Engineer: How does a minibinder grip a surface made largely of small and polar side chains? This site on spiralin, from Spiroplasma citri, offers alanines, serines and threonines, with a few larger hydrophobic groups and scattered charges.

The target sequence is: CNKTESNNLSIVKTIAVPATVATANPKQVTNAEIKTALEANVLKAVQGVVKTATAADFQFDVYQDNKGTSLTTINLEEGNVEVYVQITPAKDKTVVIGETGYIKVTLPKIKVDISGVVIDQQIVEIKAADPKQVTKDELNAVNTYATLASAVLEAIKNKAPNAGASDFEITNNCDAGDYSAQKDVKVTVKAKDESPNISGEFKVNAKVKATLAPPKAG

The starting binder is: MIDYTRPQAQKILSGLVAFYFELKEALAKSKGSKKKEKEIEAQIDETVESMEEVAEKNGLSVEEYVERHLQ

Predicted starting complex, target first:
């Protein structure tokens, strides 16, 4: 035969990369979890062959390589992982026929959610021109206070060992005013949108005090 | 200046040293953005000052903690 039938799976060459992989353990992501993550994009690929196809019309299997080696678990905490998908018709169904080759799909690294992180109350000292009239701009120094940032990173790393200083940002909602005595504040630690390692945010209780800044040289 | 117990100071100094090296890594990755480089350099300077202050007040050695971290 010189032509492939219009419902033949052999014409499927690509499957879109899934946005996430839901798992109970990012170090041991199971075959079943991988299949669940791929279901929507596999269906879309099959519907590129037969527009009206449903999930009941086909099945697919996920392999370690392009030779059909069985896949049990993968580790998505350390990096992206390539897997191989073969799509076949479901038993006793004829909406699609044939089979695909082993289609390479890159599974994305899993971000660790930091929303449950709790750390002890932090003590922050900043310098201000007038500790009784600290400005909003001067209060930005809370966000970069070294011992606060260090404690935050340590707590994040306990949950997400691959995270670093560039993965999160610290902000505060402190009002301008008198910080000559300690004030209780809440500081927000948020994973950056572009972080490959973490997601979410948490709050830190802090006591913030300002002291007189030294004169600027010059 | 904040008064820490010696065990608190030891933990804080260890954390500051680790944070220092994380900032050095972040600086290396910020090539091409002078604004980000200056911000990270300022954080490094503040972190070094904090390490020195905590160590001096509590009889600890920054050099020892850096060497320990690098093992």
């Amino acid at each position: 035969c010189n032509k492939t039938e219009s419902n033949n799976l052999s014409i499927v060459k690509t499957i879109a990369v899934p946005a996430t992989v839901a798992t109970a353990n990012p170090k041991q992501v199971t075959n079943a979890e991988i299949k669940t993550a791929l279901e929507a994009n596999v269906l879309k690929a099959v519907q590129g062959v037969v527009k009206t196809a449903t999930a009941a019309d086909f099945q697919f299997d996920v392999y370690q390589d392009n030779k059909g080696t069985s896949l049990t678990t993968i580790n998505l905490e350390e990096g992206n992982v390539e897997v191989y998908v073969q799509i076949t018709p479901a038993k006793d169904k004829t909406v699609v026929i044939g089979e695909t080759g082993y289609i390479k799909v890159t599974l994305p690294k899993i971000k660790v959610d930091i929303s449950g992180v709790v750390i002890d109350q932090q003590i922050v000292e900043i310098k201000a021109a007038d500790p009784k009239q600290v400005t909003k701009d001067e209060l930005n120094a809370v966000n970069t206070y070294a011992t606060l940032a260090s404690a935050v990173l340590e707590a994040i790393k306990n949950k997400a060992p691959n995270a670093g200083a560039s993965d999160f940002e610290i902000t505060n909602n402190c009002d301008a005013g008198d910080y000559s005595a300690q004030k209780d504040v809440k500081v927000t630690v948020k994973a950056k949108d572009e972080s490959p390692n973490i997601s979410g945010e948490f709050k830190v209780n802090a006591k913030v005090k300002a002291t007189l800044a030294p004169p600027k040289a010059g | 200046m904040i008064d820490y117990t010696r065990p608190q100071a030891q933990k804080i100094l260890s954390g500051l040293v680790a944070f220092y090296f994380e900032l050095k890594e972040a600086l290396a990755k910020s090539k091409g953005s002078k604004k980000k480089e200056k911000e990270i350099e300022a954080q490094i300077d503040e972190t070094v000052e904090s390490m020195e202050e905590v160590a001096e007040k509590n009889g600890l050695s920054v050099e020892e903690y850096v060497e320990r971290h690098l093992q």

Analyst: It has to fit closely while accommodating the polar groups it covers. Every structure and binding outcome here comes from computational prediction, not measurement.

Engineer: Take the binder substitution T47V. True or false: it is predicted to favor binding over the start.

Analyst: False; it is predicted to disfavor binding, so the start remains the current lead. In binder helix 2, either side chain only grazes target A146, so the contacts don't explain the loss. Valine replaces threonine's hydroxyl with a methyl, which suggests the hydroxyl is useful here.

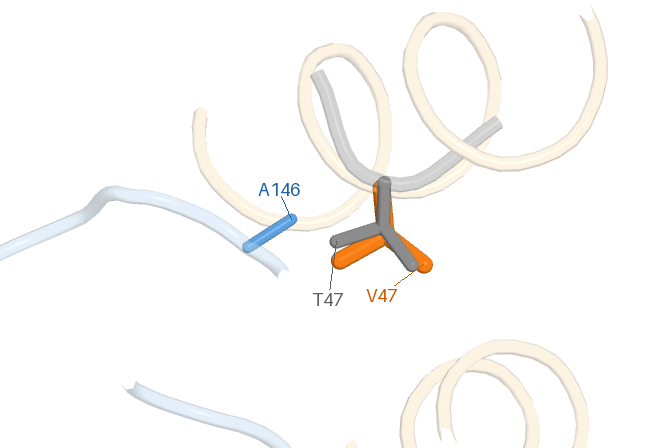
T47V beside target A146, with the old side chain gray, the new one orange and the target residue blue. Throughout, dashed lines are the polar contacts of just the one model drawn; the text follows the consensus of the predictions, so the two can differ.

Engineer: Is predicted binding diminished in the I2L variant?

Analyst: Yes, diminished. In the binder's opening loop, I2 rests against I123 and E125 on a target strand, while leucine keeps only I123. The two are similar in size and hydrophobicity, so the different branching may be responsible.

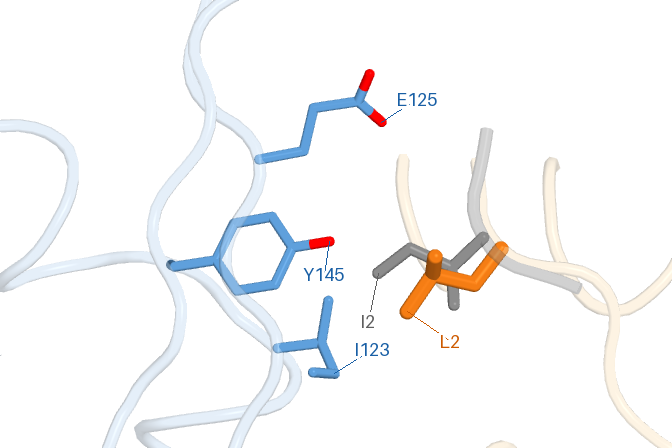
I2L with target I123, E125 and Y145.

Engineer: Can you tell me whether I2K damages the interface?

Analyst: Yes, binding is expected to suffer. Lysine also keeps target I123 and loses E125, forming no salt bridge despite their opposite charges. The backbone hydrogen bond from binder G15 to target S150 disappears too. A flexible, charged side chain seems a poor replacement here.

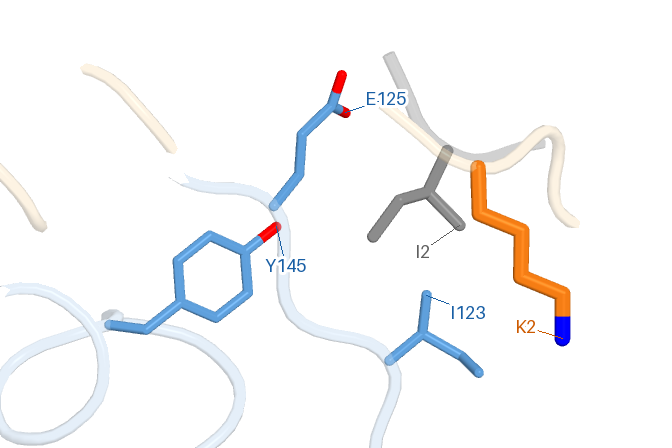
I2K with target I123, E125 and Y145.

Engineer: Any binding penalty from L16I?

Analyst: None predicted, and no bonus either. In binder helix 1, isoleucine keeps leucine's contact with target A146 but loses T147, and the backbone hydrogen bonds from binder positions 15 and 16 to target S150 go. Gains elsewhere may compensate: binder L23 and A26 meet target A165 and S166, and binder K36 forms a salt bridge with target E194. The substitution isn't kept.

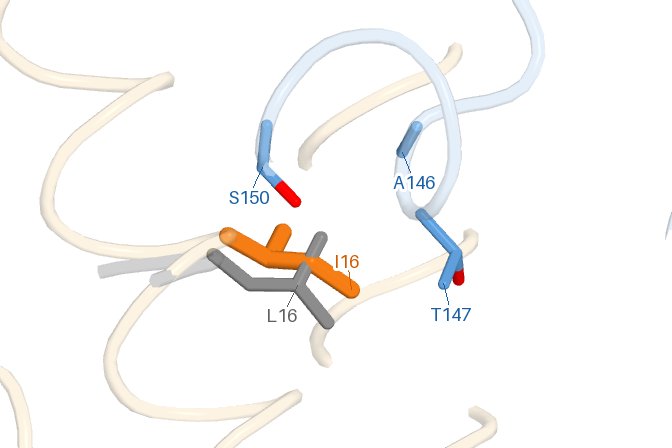
L16I with target A146, T147 and S150.

Engineer: Is E46A likely to gain or lose affinity?

Analyst: Neither; predicted affinity holds, and the current lead stays. E46, in binder helix 2, brushes target T144, Y145 and A146. Alanine brushes only A146, while binder L23 gains contact with target A165. The glutamate apparently offers little net benefit.

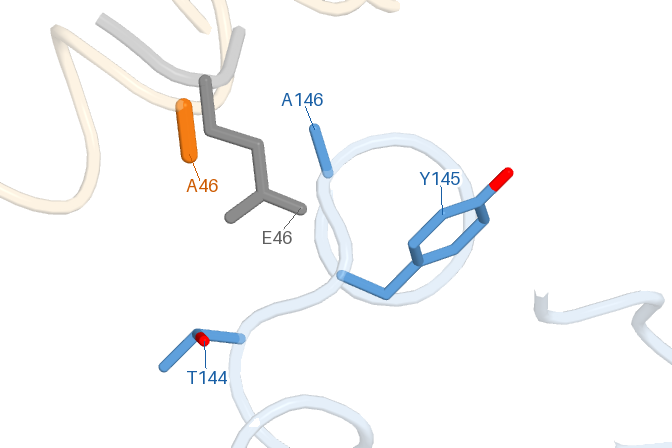
E46A with target T144, Y145 and A146.

Engineer: Could T47S boost binding?

Analyst: No, computed binding stays level, so T47 remains. Serine, like threonine, just reaches target A146. Elsewhere, binder K36 pairs with target E194 but also approaches the like charge of target K192. Since serine is tolerated and valine is not, the hydroxyl may matter more than the methyl.

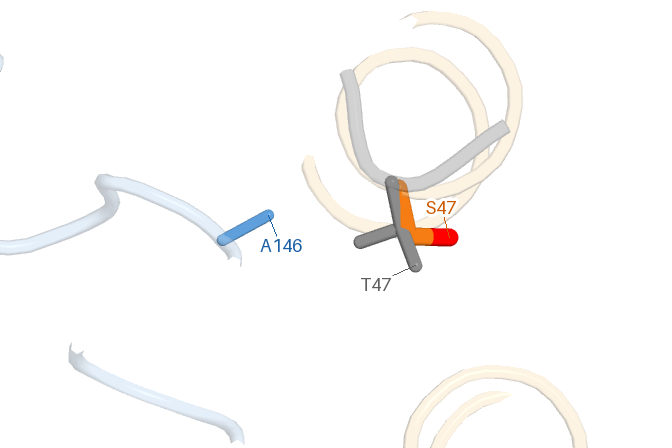
T47S with target A146.

Engineer: True or false: S33N would favor binding over the current lead.

Analyst: False; modelled binding is unaffected, and the substitution is left behind. Neither residue makes a lasting target contact from this binder loop. Binder K36 moves near target K192 and binder I2 loses target E125, without evident cost.

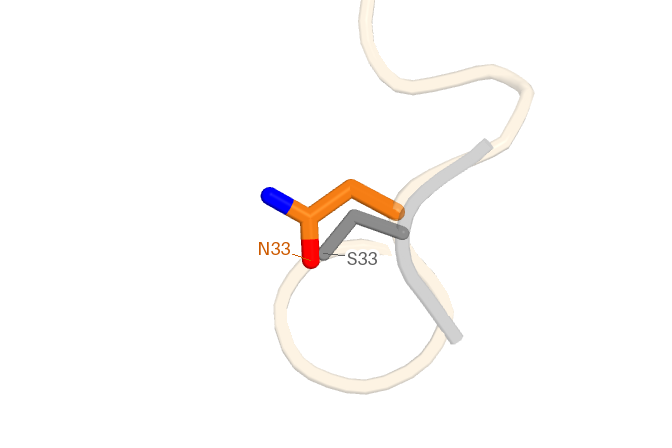
S33N, with no target residue close enough to be drawn.

Engineer: Does F19Y diminish binding?

Analyst: No, predicted binding is enhanced, and this variant becomes the current lead. From binder helix 1, both rings lie against target A149, S150 and L153, and the hydrogen bond from binder G15 to target S150 is lost, so the contacts don't account for the gain. Tyrosine's hydroxyl may suit the partly polar surroundings while its ring preserves the packing.

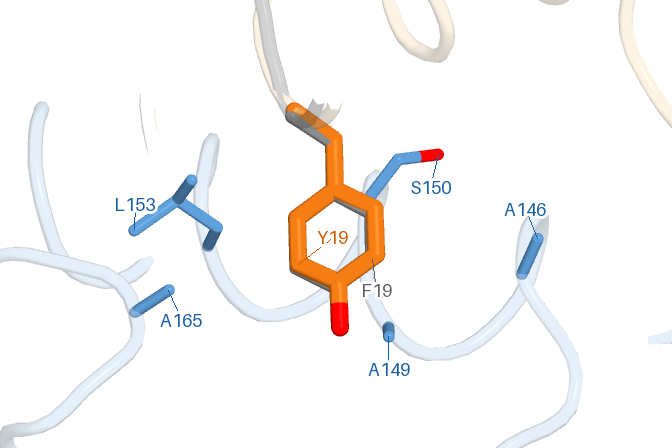
F19Y with target A146, A149, S150, L153 and A165.

Engineer: Would E22V damage the interface?

Analyst: Yes, binding is predicted to suffer, so E22 stays. This glutamate in binder helix 1 lies against target L153 and K157 and forms a salt bridge with the lysine. Valine, short and uncharged, keeps only L153. Losing K157 probably outweighs a new contact between binder E46 and target Y145.

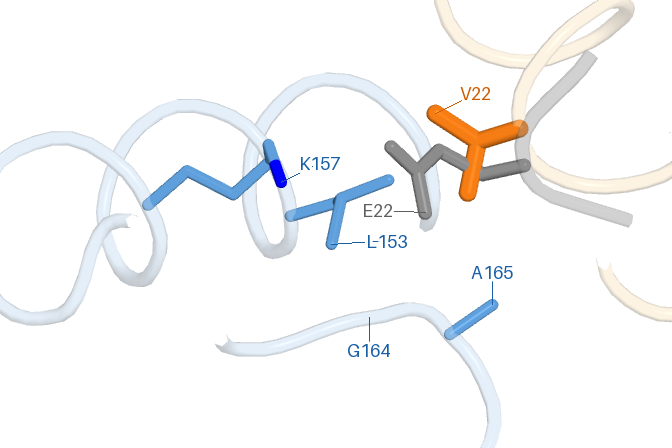
E22V with target L153, K157, G164 and A165.

Engineer: Any penalty from E46G?

Analyst: None; it's a predicted bonus, and E46G joins F19Y in the current lead. Going into this trial, binder E46 hydrogen-bonds to target T144, whereas glycine only skims target A146. Those contacts alone don't explain an improvement. Perhaps removing the whole side chain lets helix 2 settle against the target in a way alanine doesn't, though alanine was tried without F19Y.

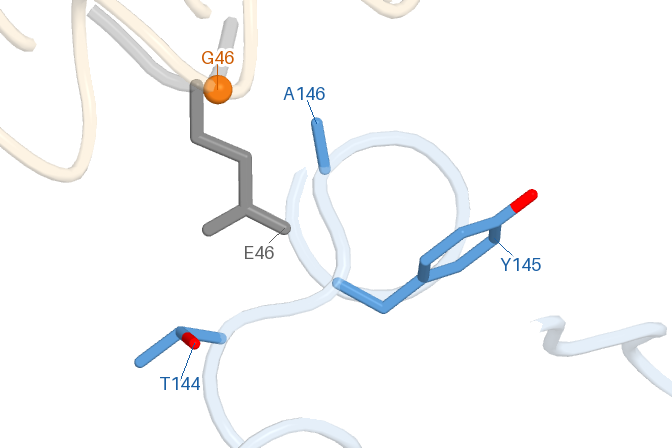
E46G with target T144, Y145 and A146.

Engineer: Assess K11N: does it gain or lose affinity?

Analyst: It is expected to lose affinity, and isn't kept. K11, in binder helix 1, lightly touches target E154, while asparagine has no consistent partner. Binder I2 also loses target E125, although binder E22 gains a hydrogen bond to the backbone of target A165 and binder Q43 meets target T144. Lysine may supply an electrostatic attraction that needs little direct contact.

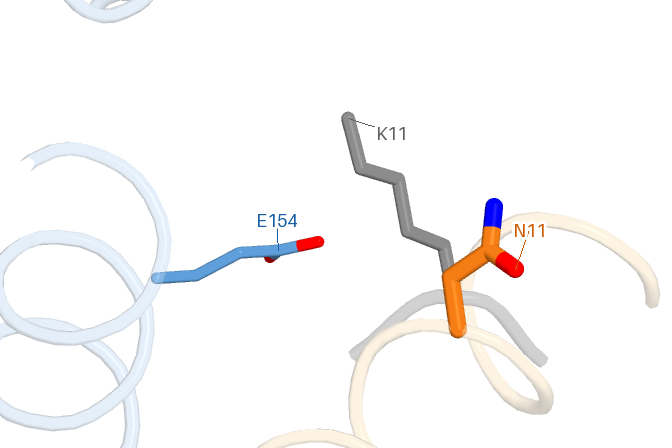
K11N with target E154.

Engineer: Could I40Y strengthen binding?

Analyst: Yes, slightly, in the prediction, and it is carried into the current lead. I40 in binder helix 2 has no stable contact with the target, but tyrosine reaches S166 in a target loop. Binder L23 and Q43 also settle against target A165 and T144. The longer side chain plausibly widens the interface.

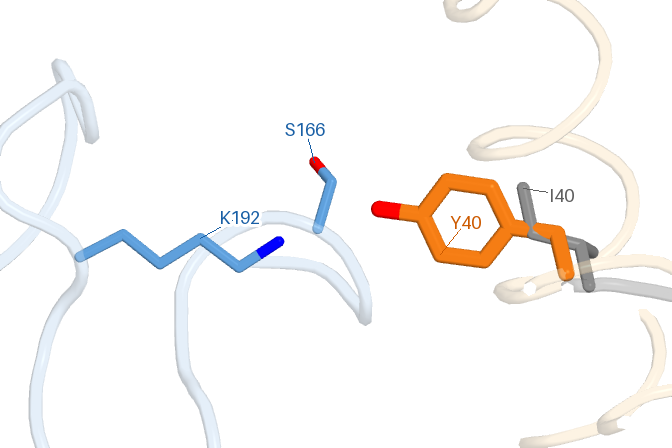
I40Y with target S166 and K192.

Engineer: True or false: Q43T would favor binding.

Analyst: Probably false; the prediction leans toward weaker binding, so Q43 stays. From binder helix 2, glutamine rests against target T144, which threonine scarcely reaches. Binder L23 loses target A165 as well. Threonine may simply be too short.

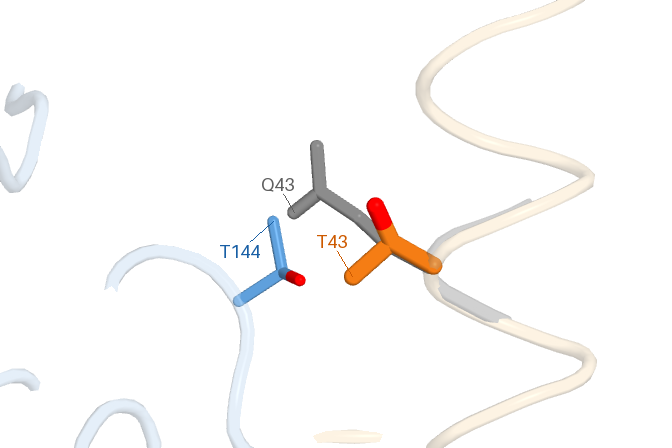
Q43T with target T144.

Engineer: Is binding diminished with I2F?

Analyst: No, predicted binding is about the same, and the current lead is unchanged. Here binder I2 contacts only target I123. Phenylalanine keeps that and adds a backbone hydrogen bond to target E125, while binder L23 and Q43 lose target A165 and T144. These changes may cancel out.

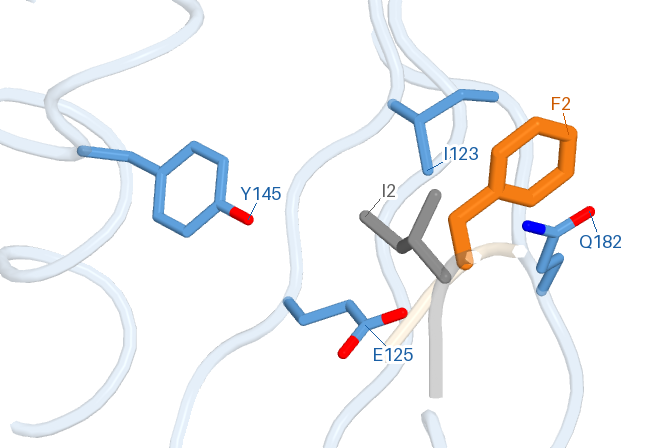
I2F with target I123, E125, Y145 and Q182.

Engineer: Which design is best overall?

Analyst: F19Y/I40Y/E46G, which is predicted to bind far better than the start, with a confidently modelled interface.

Its sequence is: MIDYTRPQAQKILSGLVAYYFELKEALAKSKGSKKKEKEYEAQIDGTVESMEEVAEKNGLSVEEYVERHLQ

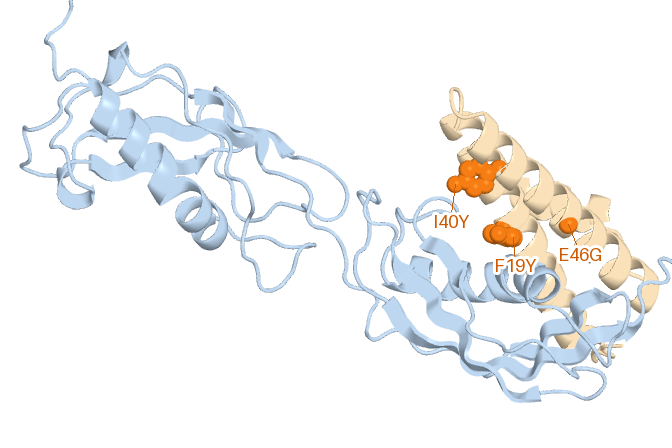
The final complex, with the target pale blue, the binder pale orange and the F19Y/I40Y/E46G substitutions marked by orange spheres.

Engineer: So what does this target want from a binder?

Analyst: The predictions favor a helix laid along the target's helical patch. Binder L16 covers target A146, the backbone of binder G15 bonds to target S150, and a ring at binder position 19, preferably tyrosine, covers target A149, S150 and L153. They also favor complementary charges, with binder E22 against target K157 and binder K11 near target E154.

On binder helix 2, they favor glycine at 46, a small hydroxyl-bearing residue at 47, probably glutamine at 43 to reach target T144, and, by a slight margin, tyrosine at 40 to reach target S166. In the binder's opening loop, M1 makes a backbone hydrogen bond to target E125, and either isoleucine or phenylalanine at 2 suits target I123.

The binder choices they disfavor are leucine or lysine at 2, asparagine at 11, valine at 22 or 47, and probably threonine at 43.